A two-helix minibinder for a bacterial pyrophosphohydrolase

The binder covered a mostly helical surface of a bacterial pyrophosphohydrolase, where leucines, valines and cysteines surrounded a glycine and a tyrosine, with arginines and short loops at the margins. All structures and binding effects described here were estimated by computation, and experiments would be needed to confirm them.

Target sequence: MRPLPTQAGLAEIQRYVAEMETERGFADSPVLEQCLKLGEEYGELCKAVRKSSGLPIEAGSTTSDVGDELADLLIYLCAVANRLNIDLDHALRTKERVNETRTWSREPEERTELPGGFTPH

Starting binder, 74 residues: SSSSDDEDRRLLEEALEEMERNRDELIEELEEVEEAADDDGDDADEERRELLELMLDIAEIVIAVYRAVLDKMS

The two are predicted to dock like this:
């Protein structure tokens, strides 16, 4: 497996994940499995963030490094995108043109439903 | 369109419902932080709010991914 370039862009990272899945024999696994893994790693990220920030965590939980959980989340996001034939770099650039004047903080009281930018029309 | 695909859709719908519950819990927790915040502008309270908002934003991304996959399965 080729090493990931030091300053890889999102398209390179997504391609790297596709190569990793093929080399490890997981490229044919269903998108459902990748979605479930994505959700699991989200939960692990939340535990890691809460521990690092002093927010409450469930008793008896094990936690890992936040960076490790972010990397896992990125890998499974790419794995889902690869199965859907979605170019994440293009999707992000399109979304950023829409969001150029927005902040990423919570809107007052009501959080807007996810815009169509994350759900195909 | 096979019975295996119907089971996969059901499992993903269940995962989506669980993620939506997690999102709702984050919203409730964020509301509690905002109601409990004192007026002296504590940086720690602001940092907690921002982390909860980030976790909420990521939860909504996962929800959007699940919905997109479910749409393609139908």
């Amino acid at each position: 497996m080729r090493p990931l370039p030091t300053q890889a862009g999102l398209a390179e990272i997504q391609r790297y994940v596709a190569e990793m899945e093929t080399e490890r024999g997981f490229a044919d696994s269903p998108v459902l499995e990748q979605c479930l893994k994505l959700g699991e790693e989200y939960g692990e990220l939340c535990k890691a963030v809460r521990k690092s920030s002093g927010l409450p965590i469930e008793a008896g939980s094990t936690t890992s490094d936040v960076g490790d959980e972010l990397a896992d989340l990125l890998i499974y996001l790419c794995a889902v995108a690869n199965r859907l034939n979605i170019d994440l770099d293009h999707a992000l650039r399109t979304k950023e043109r829409v969001n150029e004047t927005r902040t990423w903080s919570r809107e007052p009281e009501e959080r807007t439903e996810l815009p169509g930018g994350f759900t195909p029309h | 369109s096979s019975s295996s695909d119907d089971e996969d859709r059901r499992l993903l719908e269940e995962a989506l419902e669980e993620m939506e519950r997690n999102r709702d819990e984050l919203i409730e927790e964020l509301e509690e932080v905002e109601e409990a915040a004192d007026d002296d502008g504590d940086d720690a309270d602001e940092e907690r709010r921002e982390l909860l908002e980030l976790m909420l934003d990521i939860a909504e991304i996962v929800i959007a991914v699940y919905r997109a996959v479910l749409d393609k399965m139908s």

The binder's second helix supplied most of the interface, running from L51 beside target V49, through I58 and A59 on target Y42, to V69 beside target V31. Its first helix reached target L32, C35, Y42 and R50. Each round made replacements in the parent sequence, meaning the best design up to that point, and was compared with it.

Round 1. E53D+Y66S+V69Y altered the second helix. Binder E53 had no lasting contact, Y66 hydrogen-bonded to the backbone of target C35 and G39, and V69 sat against target V31, C35 and L84. Predicted affinity fell sharply. No reliable binding arrangement emerged, and the damage could not be assigned to any one replacement.

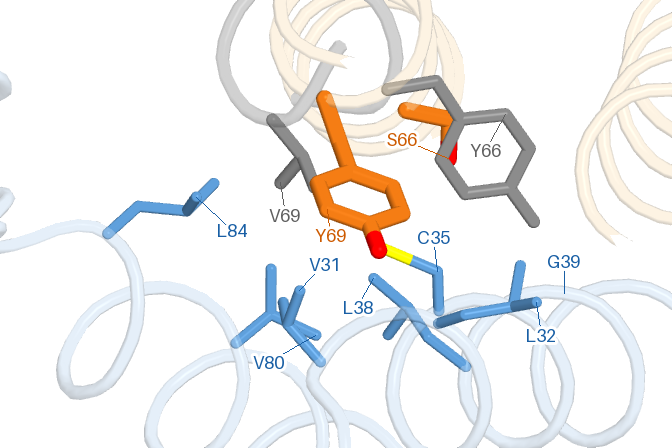
V69Y and Y66S near target V31, C35, G39 and L84, with old side chains gray, new ones orange and target residues blue. These views use one predicted model apiece and draw its polar contacts as dashes; the text follows the consensus of the predictions, so the two can differ.

Round 2. E29W replaced a first-helix glutamate that formed a salt bridge with target R50. It was predicted to be harmful. The tryptophan lay against R50 and the binder shifted, suggesting that an aromatic contact was a poor substitute for the charge pair.

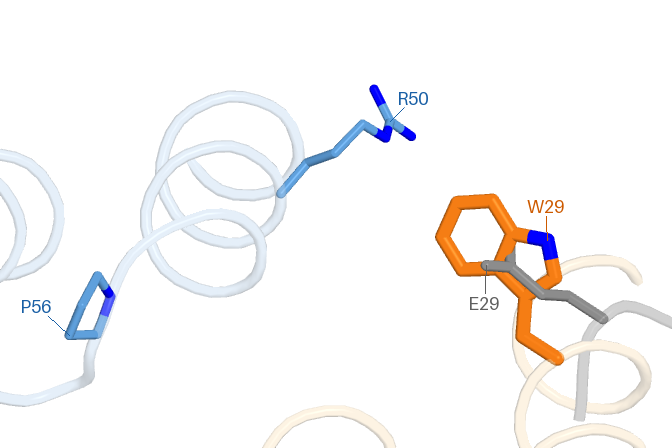
E29W beside target R50 and P56.

Round 3. V69L lengthened the side chain nestled among target V31, C35 and L84. Predicted affinity fell steeply. The leucine retained only C35, the binder moved, and binder L12 lost its own contact with C35. The site probably had little room for an extra carbon.

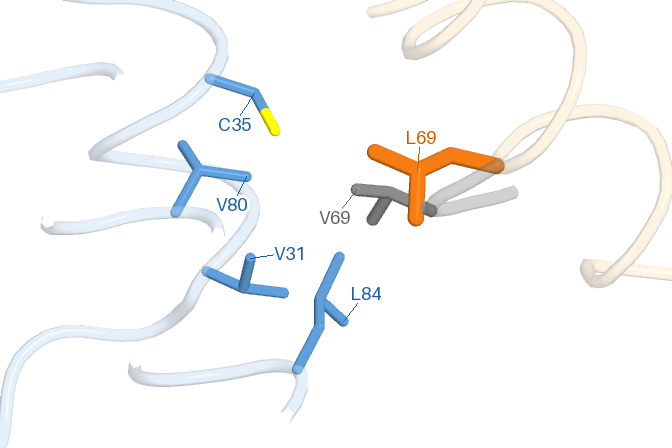
V69L among target V31, C35, V80 and L84.

Round 4. M19Y exchanged a first-helix methionine resting on target Y42. The prediction was strongly harmful. The new tyrosine touched Y42 and hydrogen-bonded to the backbone of target G39, but binder Y66 lost its bond to G39, and binder M55 its backbone bond to Y42. The newcomer apparently disrupted a better existing network.

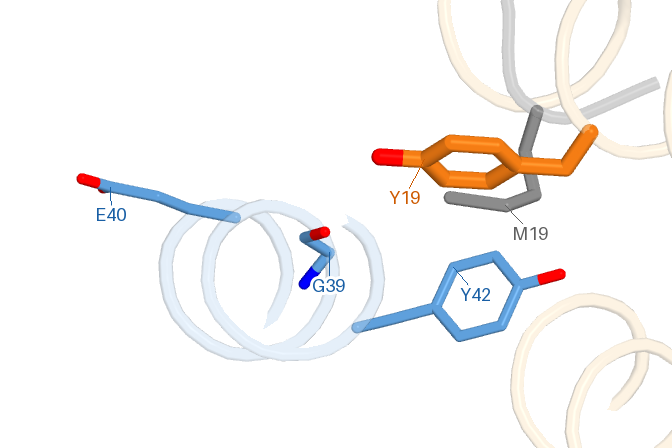
M19Y near target G39, E40 and Y42.

Round 5. M55F changed a second-helix methionine whose side chain met target C46 and V49 and whose backbone bonded to target Y42. Predicted affinity fell. Phenylalanine kept the bond and V49 but traded C46 for target L45, perhaps because a rigid ring could not follow the surface as methionine had.

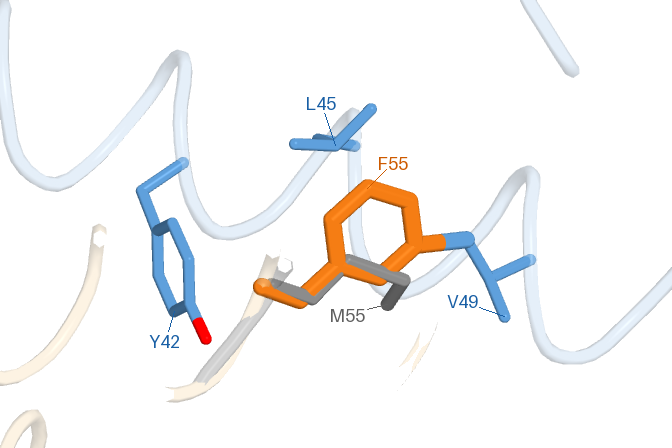
M55F near target Y42, L45 and V49, with the old binder laid onto the new pose.

Round 6. D57L replaced a second-helix aspartate with no regular partner on the target. It was predicted to be harmless but offered no gain, so it was not kept. The leucine found no partner either, which likely explained the indifference.

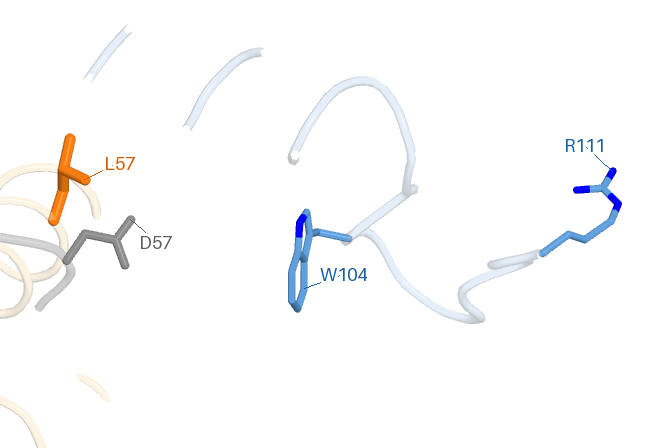
D57L with target W104 and R111.

Round 7. V69W put tryptophan where valine had touched target V31, C35 and L84. Predicted affinity fell a long way, and the binder could no longer be placed with confidence. Together with V69L, this pointed to a tight size limit.

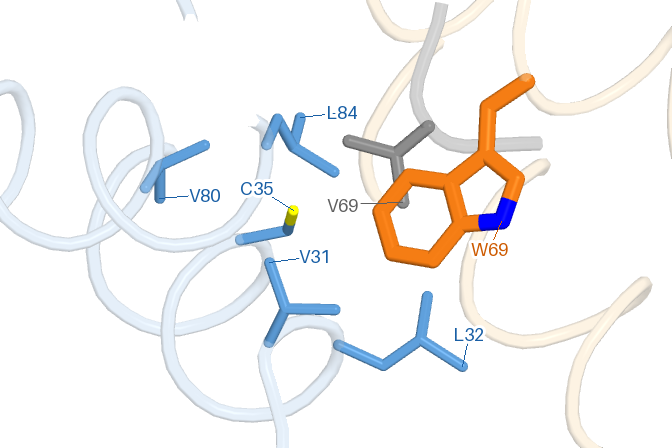
V69W near target V31, C35 and L84.

Round 8. A15Y+E60Q+Y66F changed an alanine grazing target L36, a glutamate with no persistent contact, and the tyrosine bonded to target C35 and G39. The set was predicted to be very harmful. Binder Y15 reached target L36 and G39, while F66 still touched C35 and binder L12 no longer did. Lacking a hydroxyl, phenylalanine could not bond to the target backbone, a plausible cost that this round did not isolate.

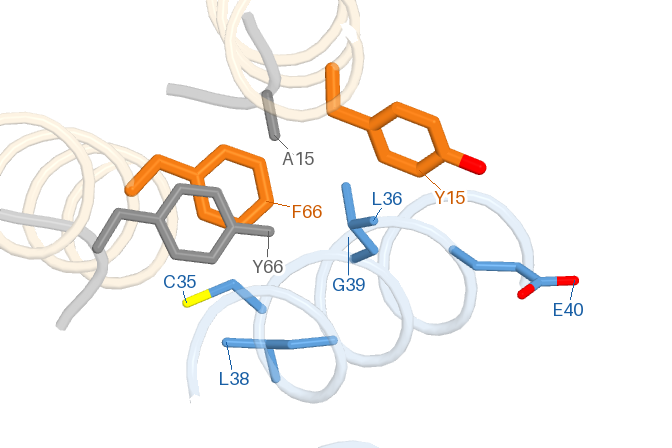
Y66F and A15Y near target C35, L36 and G39.

Round 9. L11I+R48H+V69A involved a leucine on target L32, an arginine with no settled contact, and the valine against target V31, C35 and L84. Predicted affinity rose, and this became the parent sequence. The binder resettled, with I11 on target L32 and L36, H48 brushing target S53, and A69 on V31. A smaller residue at 69 may have eased crowding, although the credit belonged to the set.

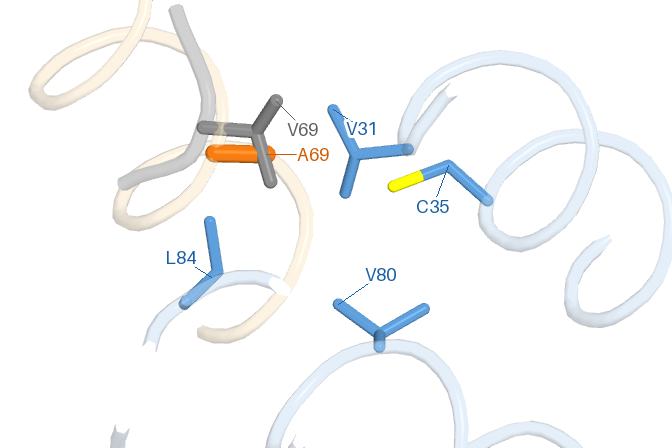
V69A among target V31, C35, V80 and L84.

Round 10. L12M+L51Y+K72L acted on the new parent sequence, in which L12 contacted target L32 and C35, L51 target V49, and K72 target L84. The combination was predicted to be severely harmful. It gave no dependable model of the complex, so the contacts could not identify a cause.

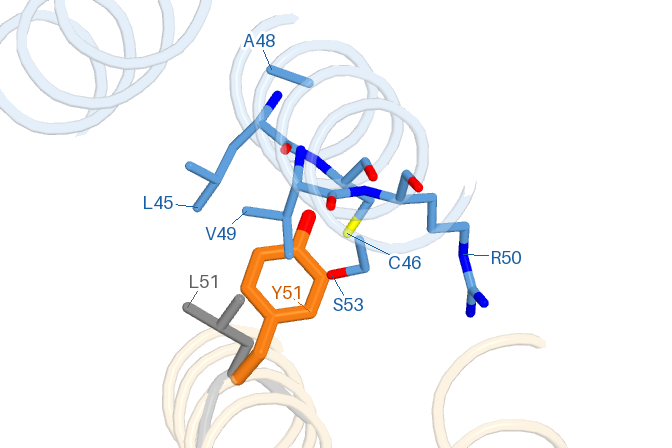
L51Y near target V49, R50 and S53, with the variant laid onto the earlier design's pose.

Round 11. E29A+M55Y+A69V replaced the glutamate paired with target R50, the methionine on target C46 and V49, and the alanine on target V31. Predicted affinity fell greatly. The salt bridge vanished, Y55 met target L45, V49 and L70 without the backbone bond to Y42, and V69 added target L84. The binder also shifted, and its I11 left target L32. Lost charge pairing and added bulk could both have contributed.

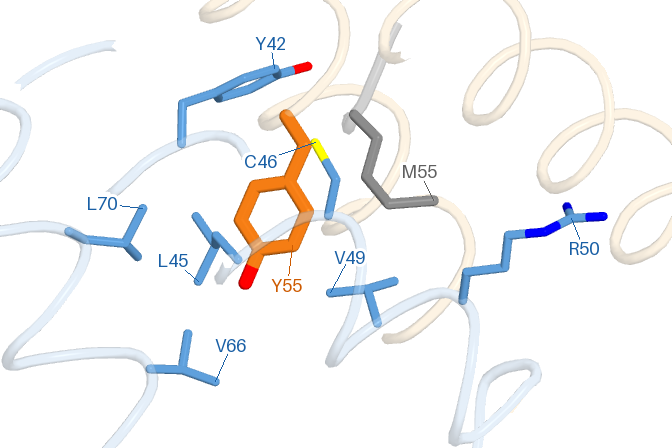
M55Y near target Y42, L45, V49 and L70.

Round 12. L51A shortened the second-helix leucine that leaned on target V49. It was predicted to be helpful and joined the parent sequence. The alanine only skimmed the target, but binder H48 gained a hydrogen bond to the backbone of target S53, and binder H48 and L52 both reached L55 in the target's loop. Removing bulk seemingly let the neighbors make better contacts.

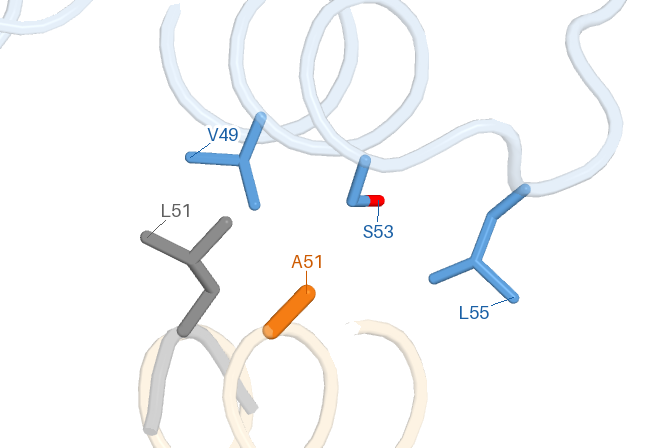
L51A beside target V49, S53 and L55.

Round 13. Y66H exchanged the tyrosine that bonded to the backbone of target C35 and G39. Predicted affinity fell. Histidine held on to C35 but not G39, and more distant interactions disappeared, including the bond from binder H48 to target S53. The shorter ring probably could not match tyrosine's reach.

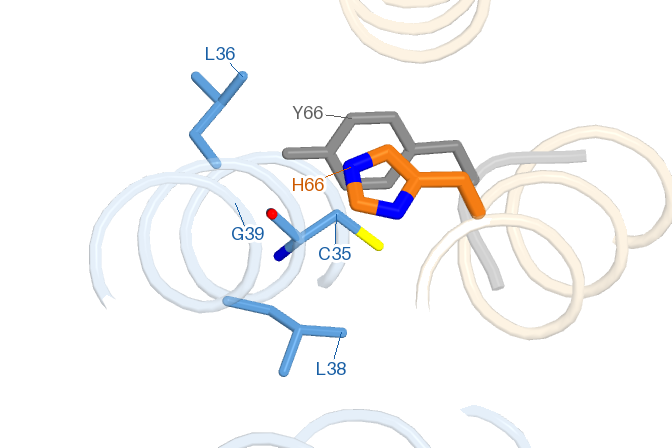
Y66H near target C35, L38 and G39.

Round 14. A15K+E47L+K72R changed residues in light contact with target L36 and S53, respectively, and a lysine that lay on target L84 and bonded to the backbone of target R83. Predicted affinity held about level, and the parent sequence stayed. K15 rested on L36, L47 remained marginal, and R72 moved its hydrogen bond to the L84 backbone, possibly an even exchange.

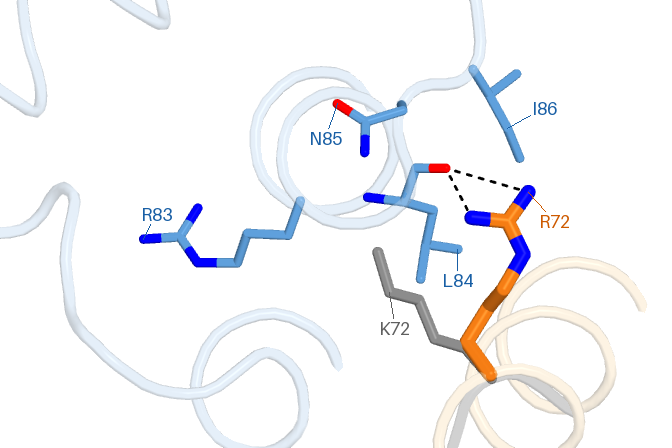
K72R beside target R83, L84 and N85.

Round 15. A51Y+A68N+K72F replaced the alanine near target V49, S53 and L55, an alanine grazing target L84, and the lysine bonded to target R83. This was predicted to be highly harmful. Y51 reached target I57, N68 stayed peripheral, and F72 touched L84 without a hydrogen bond. Despite gains elsewhere, binder H48 and L52 lost their hold around target S53 and L55, consistent with renewed crowding at 51, though the lost lysine bond may also have mattered.

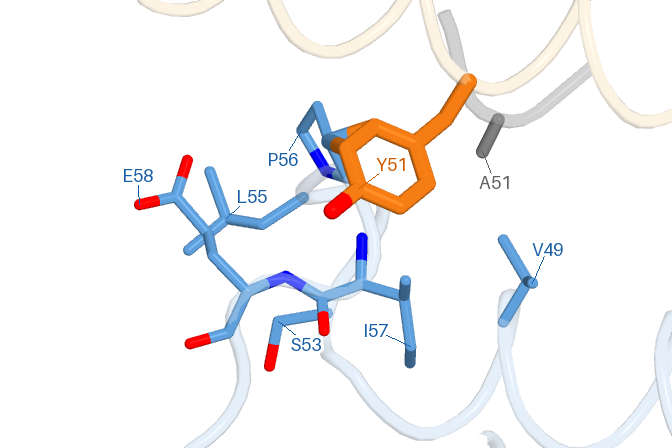
A51Y near target V49, S53, L55 and I57.

Round 16. I11L restored the original leucine where isoleucine touched target L32. The replacement was predicted to be harmless, with no advantage, and I11 stayed. Leucine also met L32, although binder M73 lost that contact. This suggested that the gain in round 9 owed more to R48H, V69A or both.

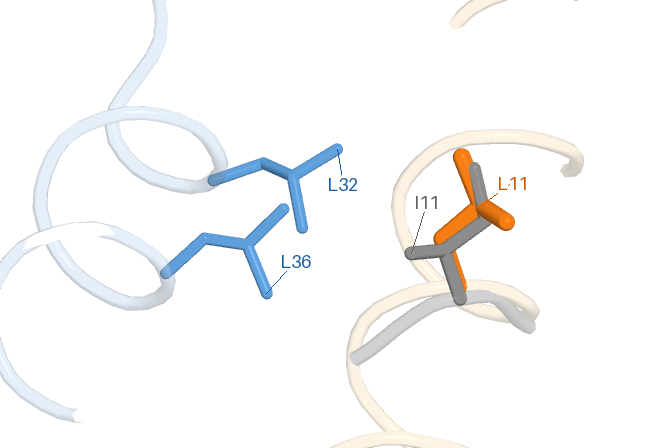
I11L beside target L32 and L36.

Round 17. M55L replaced the binder methionine lying across target C46, V49 and R50. Predicted affinity was essentially unchanged, and methionine was retained. Leucine gave up R50 but preserved C46, V49 and the backbone bond to target Y42. Unlike the aromatic rings, an aliphatic chain appeared to fit this patch.

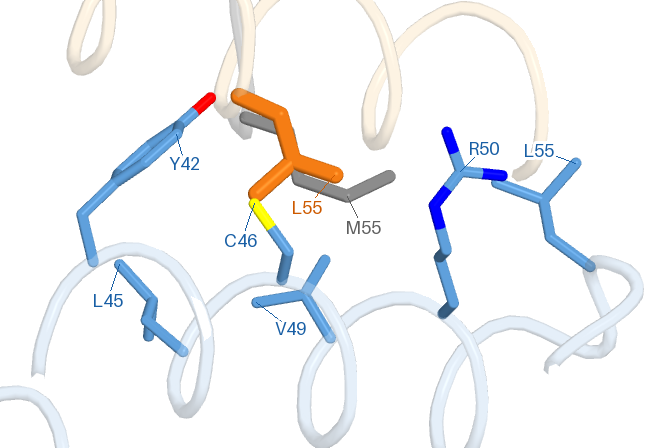
Binder M55L near target Y42, C46, V49 and R50.

Round 18. E31R reversed the charge of a first-helix residue that made no sustained target contact. It was predicted to be harmless, without benefit, and was not adopted. Arginine likewise stayed clear of the target, so its charge presumably mattered little.

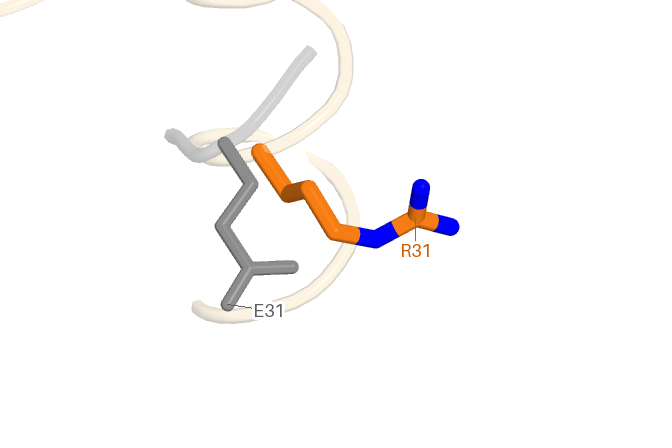
E31R, with no target residue close enough to be drawn.

The best design came from round 12 and carried L11I+R48H+L51A+V69A. Its predicted binding was far better than that of the starting binder, and its interface was modelled with confidence.

Final binder: SSSSDDEDRRILEEALEEMERNRDELIEELEEVEEAADDDGDDADEEHREALELMLDIAEIVIAVYRAALDKMS

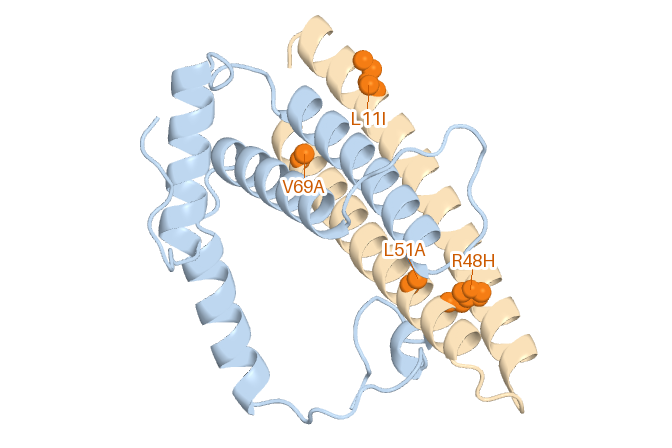
The whole final complex, with the target pale blue, the binder pale orange and side chains that differ from the start as orange spheres.

For this target, the predictions favored a nonpolar second-helix face, with binder I58, A59, V62 and V65 covering target L38, Y42, L45 and V80, although those positions were never varied. They preferred tyrosine at binder position 66 to reach the backbone of target C35 and G39, methionine or leucine at 55, methionine over tyrosine at 19, and glutamate at 29 opposite target R50. Either isoleucine or leucine at 11 served against target L32.

Near the ends of the second helix's contact face, the predictions favored small side chains: alanine at 51 and, on less direct evidence, at 69. Beyond these, binder H48 and a lysine or arginine at 72 supplied hydrogen bonds to the target backbone. The predictions argued against bulk at 51 or 69, aromatic rings at 19 or 55, and new contacts bought at the expense of the salt bridge or the central backbone hydrogen bonds.